The target is an Smr domain-containing protein from a Spirochaetota bacterium.

Target sequence: MIKGNTDNSDEYIIIELSDTIDLHCFHPKDIKGILDEFLDNALTKRYKKVEIIHGKGKSVNKSIVHNYLKQDPRIINFFDKPGNWGTTVVILKNGE

Starting nanobody, numbered sequentially along the chain: QVQLQESGGGLVQPGGSLRLSCAASGSDFTLYNAGWYRQVPGKERELVATINSNGFTVFADSARGRFTISRGNAKNTVYLQMNNLKPEDTAVYYCWSFNSRFGEAATWGQGTQVTVSS

Backbone model:
């Protein structure tokens, strides 16, 4: 809903269905398993986009996440979130 | 800064159940990532279960199907319901949480002992 069902105040915020998982405090050994389940859950809920927080710079968790995403057939695309917060945006293949 | 306190540990026979609680002072856990780790002396800590701010949960294979994790809406509390307990579940269980908006290290509870013994 863009507009029109409120009075003259157009302050609706349309929140696209999505989720964010923050992995920055997990041990690297747990990252792949958590990420796999997170992506499965996102596809089941028909999210088109999710965010993965892994930490800035050369974090071990970022490397694990990006290496995982490069080979995952559930993913259309992924990229660094603008603003350099240690977050990767993931565009999901919506099962079509 | 969040302070965490676990409760609900104890001695139980195999096949029994326990409910662990993690209470956060002055905080609303719906805004936090939270979970439970456990540790047997001499071994690395092992993830048991986690819940993110949107309610997404993950369980270790050893806990899947036997344990559930939830939040208390009226309390700043996270629960771990442990059913069909086995001797291998004997460990110190630590509540753990962090808030993504600060990018800070996790906060840990003091731990609660769970002992499963025939």
């Amino acid at each position: 809903m863009i507009k029109g069902n409120t009075d003259n105040s157009d302050e609706y915020i349309i929140i696209e269905l999505s989720d964010t998982i923050d992995l920055h405090c997990f041990h690297p050994k747990d990252i792949k398993g958590i990420l796999d389940e997170f992506l499965d859950n996102a596809l089941t809920k028909r999210y088109k986009k999710v965010e993965i927080i892994h930490g800035k710079g050369k974090s071990v968790n970022k490397s694990i996440v990006h290496n995982y995403l490069k080979q995952d057939p559930r993913i259309i695309n992924f990229f660094d979130k603008p603003g350099n917060w240690g977050t990767t945006v993931v565009i999901l293949k919506n099962g079509e | 800064q969040v302070q965490l306190q676990e409760s609900g540990g104890g001695l139980v026979q195999p096949g029994g159940s326990l409910r662990l609680s993690c209470a956060a002072s002055g905080s609303d856990f719906t805004l936090y990532n939270a979970g439970w780790y456990r540790q047997v002396p001499g071994k690395e800590r092992e993830l048991v279960a986690t819940i993110n701010s949107n309610g997404f949960t993950v369980f270790a294979d050893s806990a899947r199907g036997r344990f559930t994790i939830s939040r208390g809406n009226a309390k700043n509390t996270v629960y771990l319901q442990m059913n069909n307990l086995k001797p291998e579940d004997t460990a110190v269980y630590y509540c753990w949480s962090f808030n993504s908006r600060f990018g800070e290290a996790a906060t840990w509870g003091q731990g609660t002992q769970v002992t499963v013994s025939s």

All structures and changes in binding described here were predicted by computer, not measured in the lab.

The first mutant changed the binder's Thr50 to Trp, Val58 to Arg and Ala106 to Leu. Thr50 had rested against the target's Phe26, Val58 against its Ile34 and Glu37, and Ala106 against its Cys25. Under these mutations, predicted affinity went down sharply from the starting design. No reliable binding pose emerged. All three side chains grew at sites already in contact, so crowding is a plausible cause.

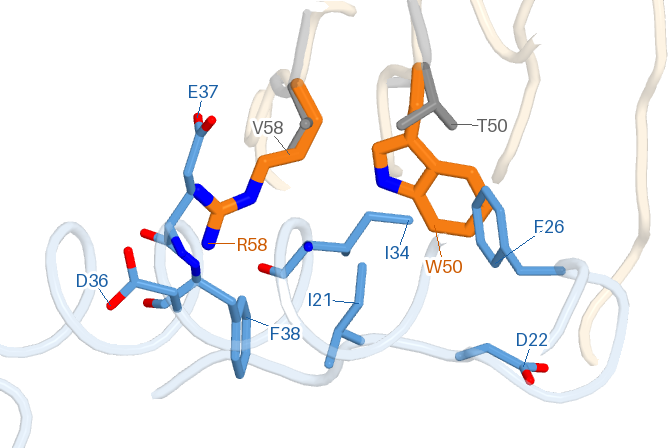
Val58 to Arg and Thr50 to Trp, overlaid on the earlier pose near target Phe26, Ile34 and Glu37, with old side chains gray, new ones orange and target residues blue. In every panel, a dashed line is a polar contact in that particular model; the text goes by what most predictions agree on, which may be fewer bonds.

In the binder's CDR3 loop, the next mutant took Phe98 to Tyr, Ser100 to Asn and Ala105 to Ile. Phe98 had nestled against target Asp22, His24, Cys25 and Phe26, while Ser100 hydrogen-bonded to that aspartate and Ala105 grazed the cysteine. The change badly hurt predicted binding. The complex could not be modelled with confidence, perhaps because this snug patch had little room for larger residues.

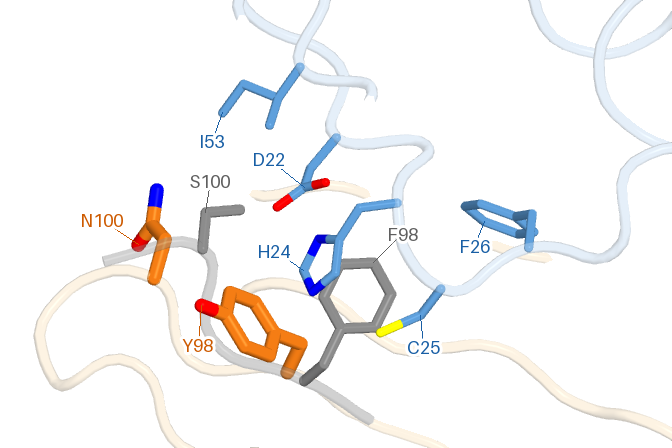
Phe98 to Tyr and Ser100 to Asn, overlaid on the earlier pose beside target Asp22, His24, Cys25 and Phe26.

Asn52 to Thr, Asn54 to Arg and Ser100 to Thr replaced three of the binder's hydrogen-bonding residues. Both asparagines, in CDR2, had bonded to the target's Asp19, Asn52 also to its Thr20 backbone, and Ser100 to its Asp22. Modified this way, the binder saw its computed affinity fall. Thr52 lay against target Ile21, Arg54 formed a salt bridge with Asp19, and Thr100 touched Asp22 without bonding to it. The new charge pair apparently did not make up for the lost hydrogen bonds.

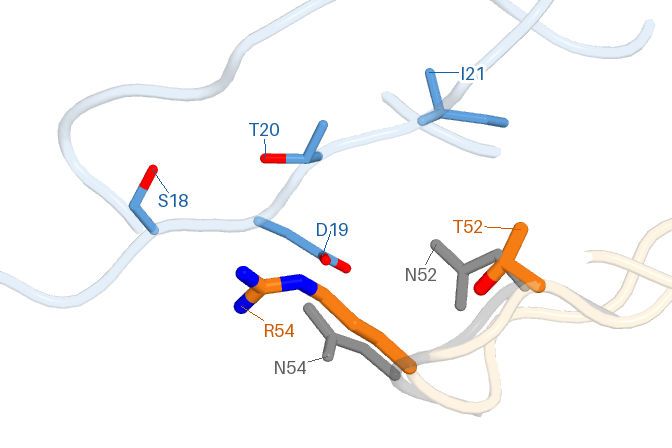
Asn54 to Arg and Asn52 to Thr beside target Asp19, Thr20 and Ile21.

Asn52 to Thr came up again, now with Gly103 to Gln and Ala105 to Glu. Besides the asparagine bonded to target Asp19 and Thr20, this replaced two small residues that brushed target His24 and Cys25, respectively. Carrying these mutations, the binder was predicted to interact far more weakly than the starting design. With no dependable pose, there were no contacts to explain why.

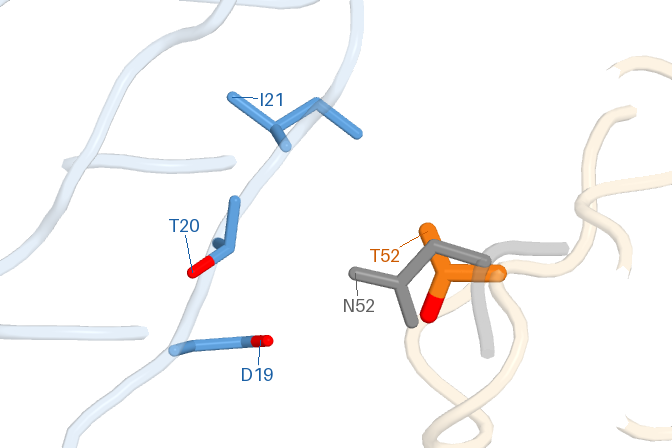
Asn52 to Thr, overlaid on the earlier pose near target Asp19, Thr20 and Ile21.

Another mutant combined Asn33 to Thr, Phe56 to Arg and Phe98 to Val. The binder's Asn33 had only skimmed target Asp22, but Phe56 had sat among target Ile21, Glu37, Phe38 and Asn41, and Phe98 against Asp22 and the loop from His24 to Phe26. With these mutations, modelled binding came out much weaker than at the start. The binder's placement became uncertain, plausibly because two well-packed aromatic rings were gone at once.

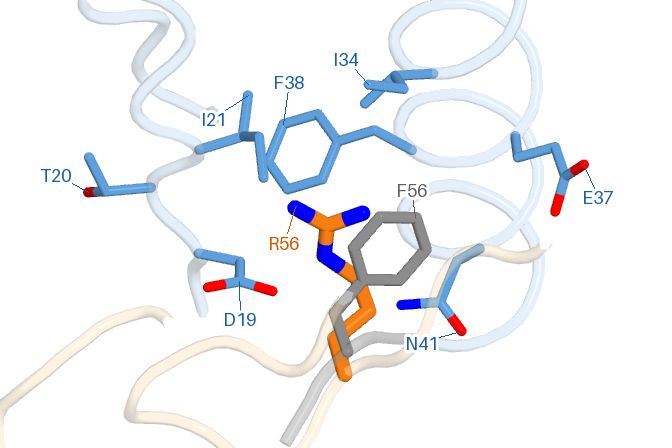
Phe56 to Arg, overlaid on the earlier pose among target Ile21, Glu37, Phe38 and Asn41.

Asn52 to Leu and Gly103 to Phe put hydrophobic side chains where the binder had hydrogen-bonded to target Asp19 and Thr20 and lightly touched His24. Under this pair, predicted affinity held about steady, and the starting design stayed in place. Leu52 reached target Ile21 and Phe26, and Phe103 met target Ile53, Gly55 and Gly86. The binder's Asn54 took over the bond to the Thr20 backbone, while its Val58 lost touch with target Glu37. Gains and losses may have roughly cancelled.

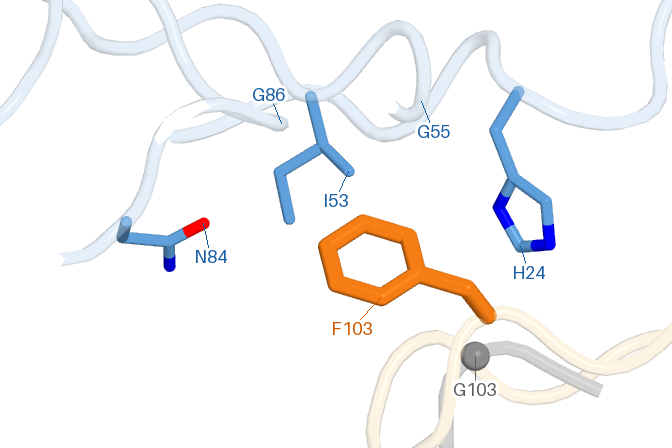
Gly103 to Phe near target His24, Ile53, Gly55 and Gly86.

Next came Val58 to Ser, Arg101 to Gly and Phe102 to Arg. Of these binder residues, only Val58 had made steady contact, with Ile34 and Glu37 on a target helix. The change helped predicted binding, and this mutant became the best design so far. Ser58 stayed against Ile34 and added a hydrogen bond to Glu37, the Gly101 backbone bonded to target Asp22, and Arg102 just reached target Trp85. A hydroxyl probably suits the neighbouring carboxylate, and glycine may have let CDR3 settle closer, though the contributions cannot be separated.

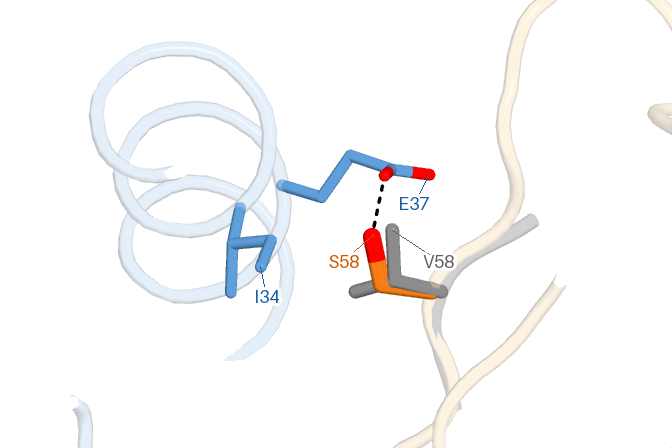
Val58 to Ser beside target Ile34 and Glu37.

On that new background, Asn33 went to His, Ser100 to Arg and Ala105 to Val. Ser100 had hydrogen-bonded to target Asp22, while the other two made glancing contact with Asp22 and Cys25, respectively. Through these mutations, the binder's expected affinity fell steeply. No trustworthy pose was found. Arginine can pair with aspartate, but the combined bulk may have been too much here.

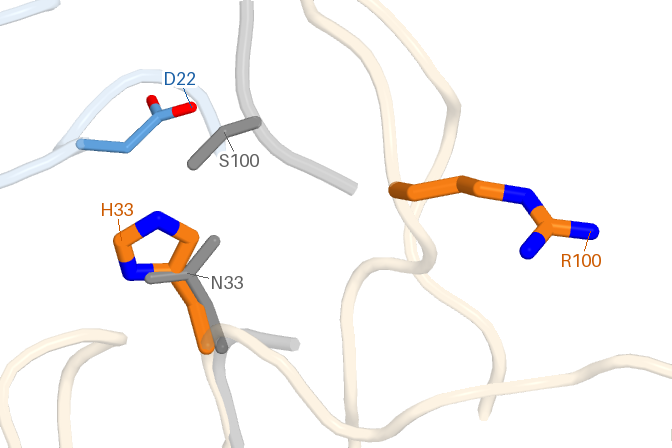
Asn33 to His and Ser100 to Arg, overlaid on the earlier pose near target Asp22.

Phe56 to Val and Phe98 to Tyr removed the binder's ring between target Ile21 and the helix, and added a hydroxyl to the ring facing the target's His24 loop. Carrying both, the binder formed a far weaker predicted interaction than the best design so far. It had no clear docking position. Valine may have left a gap, and the hydroxyl may have been hard to bury.

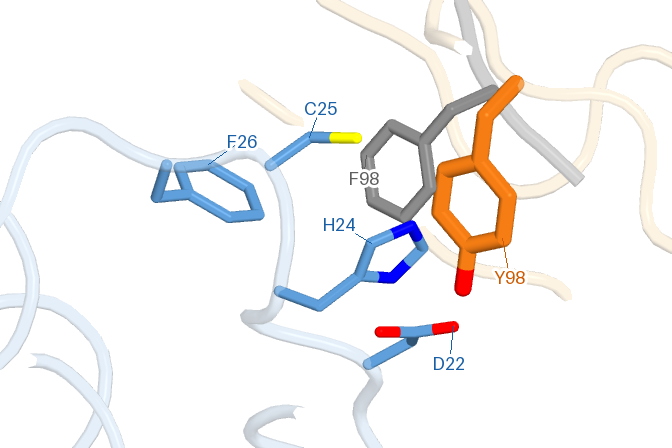
Phe98 to Tyr, overlaid on the earlier pose against target Asp22, His24, Cys25 and Phe26.

The following mutant changed Leu31 to Ser and Asn52 to Ser. Leu31, in CDR1, had no lasting contact with the target, and Asn52 at this stage bonded to the target's Thr20 backbone. With the two serines, computed binding came out stronger than for the best design so far, and both were kept. Ser31 made no steady contact either, Ser52 only grazed target Ile21, and the binder's Asn54 lost its packing against target Asp19. These contacts do not explain the gain.

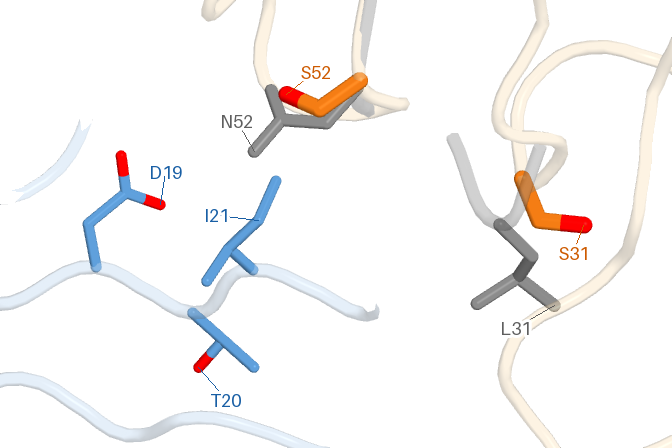
Asn52 to Ser and Leu31 to Ser, shown with target Asp19, Thr20 and Ile21.

Ser52 to Phe, Asn99 to Arg and Gly103 to Asp then altered three lightly engaged binder residues. Ser52 had skimmed target Ile21, Asn99 target Asp22 and His24, and Gly103 that same histidine. Under these mutations, predicted affinity went up, and all three were carried forward.

Phe52 settled against the target's Ile21, Leu23, Phe26 and Ile34, while Arg99 and Asp103 stayed at the margins. Elsewhere in the binder, the Arg102 backbone gained a hydrogen bond to target His24, and Ser100 lost its bond and packing with Asp22. Covering a hydrophobic patch with an aromatic ring is the likeliest source of the gain, though that mutation was not tested alone.

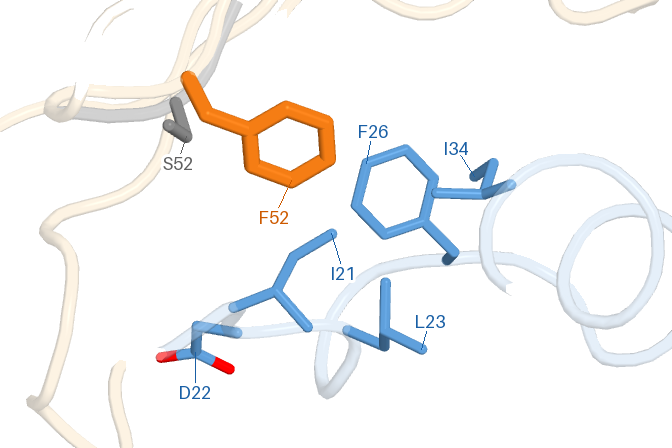
Ser52 to Phe among target Ile21, Leu23, Phe26 and Ile34.

Phe52 to Thr and Phe98 to Leu swapped out both that new ring and the one against the target's His24 loop. The change severely hurt modelled binding relative to the best design so far. No convincing pose remained, presumably because the smaller side chains could not cover the surface around target Phe26, which both rings had touched.

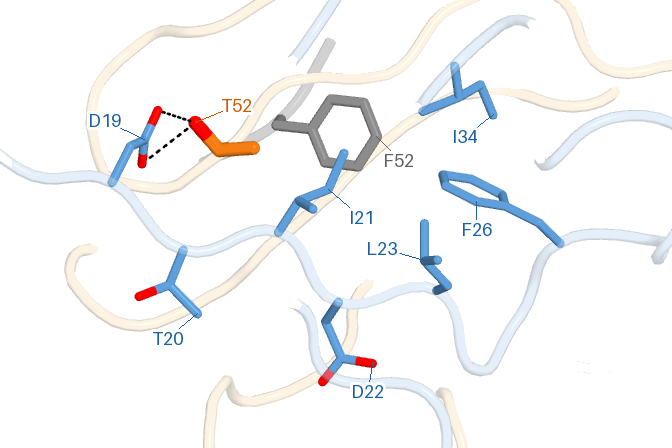
Phe52 to Thr, shown with target Ile21, Leu23, Phe26 and Ile34.

Within CDR2, a further mutant took Phe52 to Gly, Asn54 to Thr and Phe59 to Leu. Phe52 had covered the hydrophobic patch, Asn54 had bonded to target Asp19 and the Thr20 backbone, and the Phe59 backbone had bonded to target Glu37. Once the binder was modified this way, its predicted affinity fell. Gly52 had no stable contact, Thr54 kept only the Asp19 bond, and Leu59 scarcely reached Glu37. Lost packing and lost hydrogen bonds probably both contributed.

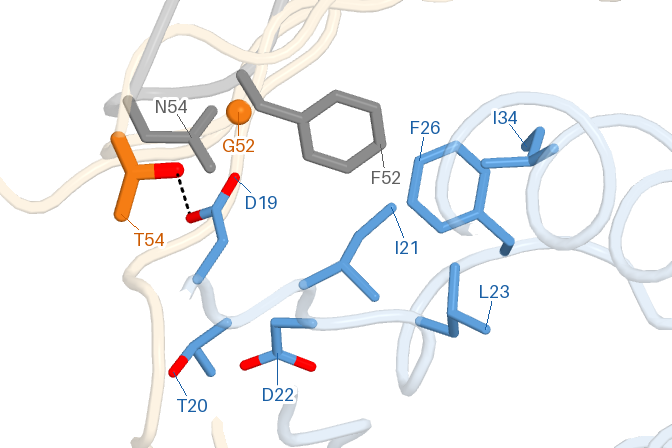
Phe52 to Gly and Asn54 to Thr near target Asp19, Thr20, Ile21 and Phe26.

Thr50 to Ser, Phe52 to Tyr and Phe98 to Thr changed three binder residues that all leaned on target Phe26. Carrying them, the binder was expected to hold the target much more weakly than the best design so far. Its position could not be reliably assigned. Each replacement was more polar than the original, which likely made a poor match for this greasy surface.

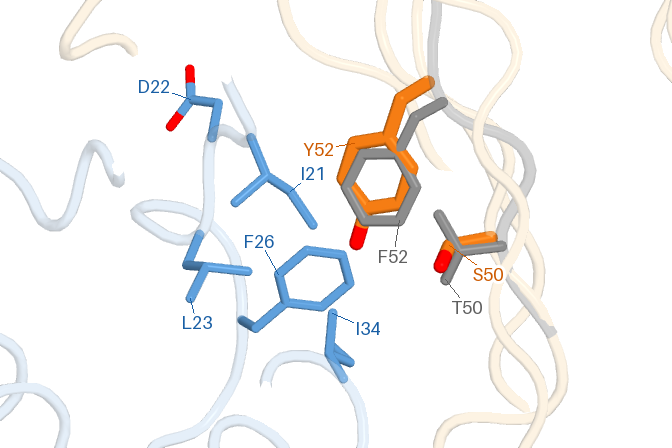
Phe52 to Tyr and Thr50 to Ser, shown with target Ile21, Leu23, Phe26 and Ile34.

Ser58 to Val, a return to the starting residue, was paired with Ser100 to Gly. Ser58 had touched target Ile34 and bonded to Glu37, whereas Ser100 by now only brushed target Asp22. With this pair, predicted binding came out weaker than for the best design so far. Val58 contacted both helix residues but could not make the hydrogen bond. The binder's Glu44 also lost its salt bridge to target Lys29, and Phe52 came away from target Leu23 and Ile34, suggesting a wider shift in fit.

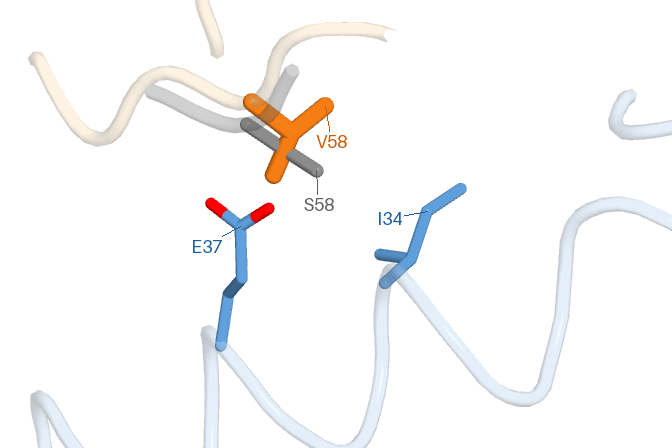
Ser58 to Val beside target Ile34 and Glu37.

Ser58 to Val was also tried with two other reversions, Arg102 to Phe and Asp103 to Gly. Ser58 had bonded to target Glu37, and the Arg102 backbone to target His24, which Asp103 grazed. Under these mutations, computed affinity went down. Val58 again sat against Ile34 and Glu37 without the bond, while Phe102 and Gly103 only skimmed target Asp22 and His24, respectively. The binder's Tyr37 gained a hydrogen bond to target Asp30, but its Asn54 and Phe59 lost theirs to Thr20 and Glu37. This second decline with valine points toward serine at 58 without isolating it.

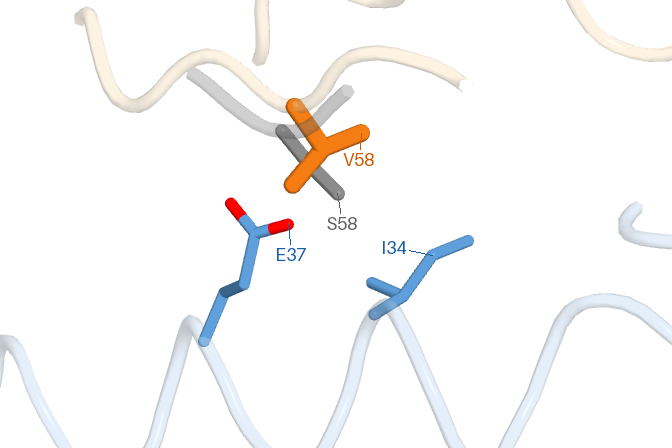
Ser58 to Val, shown with target Ile34 and Glu37.

Another mutant made Ser58 to Asn, Phe59 to Pro and Glu104 to Asp. The binder's Ser58 and the Phe59 backbone had both bonded to target Glu37, and the Glu104 backbone to target His24. The change hurt predicted binding. Asn58 and Asp104 preserved their predecessors' contacts, but Pro59 hardly touched Glu37. Proline has no backbone NH to donate, making that lost hydrogen bond a reasonable suspect.

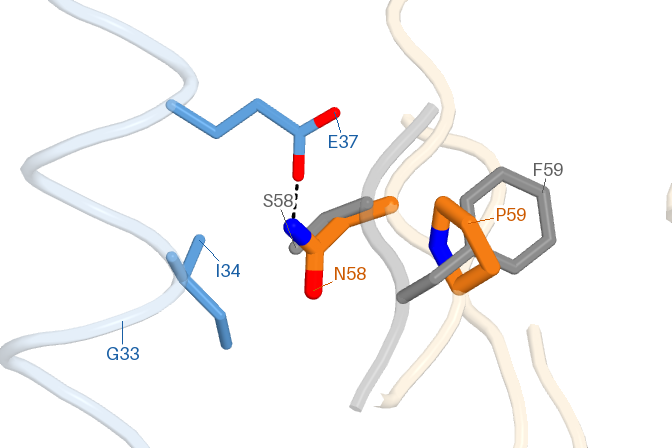
Ser58 to Asn and Phe59 to Pro near target Gly33, Ile34 and Glu37.

The best design overall was therefore the mutant that introduced Phe52, and it was predicted to bind far better than the starting nanobody. Its accumulated mutations were Leu31 to Ser, Asn52 to Phe, Val58 to Ser, Asn99 to Arg, Arg101 to Gly, Phe102 to Arg and Gly103 to Asp.

Final sequence: QVQLQESGGGLVQPGGSLRLSCAASGSDFTSYNAGWYRQVPGKERELVATIFSNGFTSFADSARGRFTISRGNAKNTVYLQMNNLKPEDTAVYYCWSFRSGRDEAATWGQGTQVTVSS

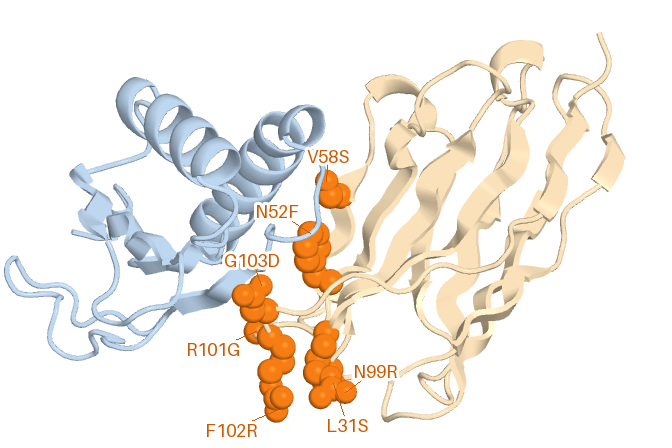
The final complex, with the target pale blue, the binder pale orange and side chains that differ from the start as orange spheres.

Against this target, the predictions favor an aromatic core. That means Phe at binder position 52 for the patch of target Ile21, Leu23, Phe26 and Ile34, Phe at 56 between target Ile21 and the helix, and Phe at 98 against the target's His24 loop. The binder's Leu47, Thr50, Trp96 and Ala106 complete the packing around target Cys25 and Phe26.

Around that core, they favor compact polar residues and available backbone groups. On the binder, Asn54 serves target Asp19 and Thr20, while Ser58 and the backbone at 59 serve target Glu37. The CDR3 backbone meets target Asp22 at Gly101 and target His24 at positions 102 and 104. Framework residues Glu44 and Arg64 add salt bridges to target Lys29 and Glu37.

The predictions argue against replacing any of the three core phenylalanines, even with tyrosine, against valine at 58 or proline at 59, and against extra bulk at binder positions 50, 58, 100, 105 and 106. Since every mutant carried several mutations, these warnings are firmest where they recurred, above all at Phe98, where every replacement came with a large predicted loss of binding.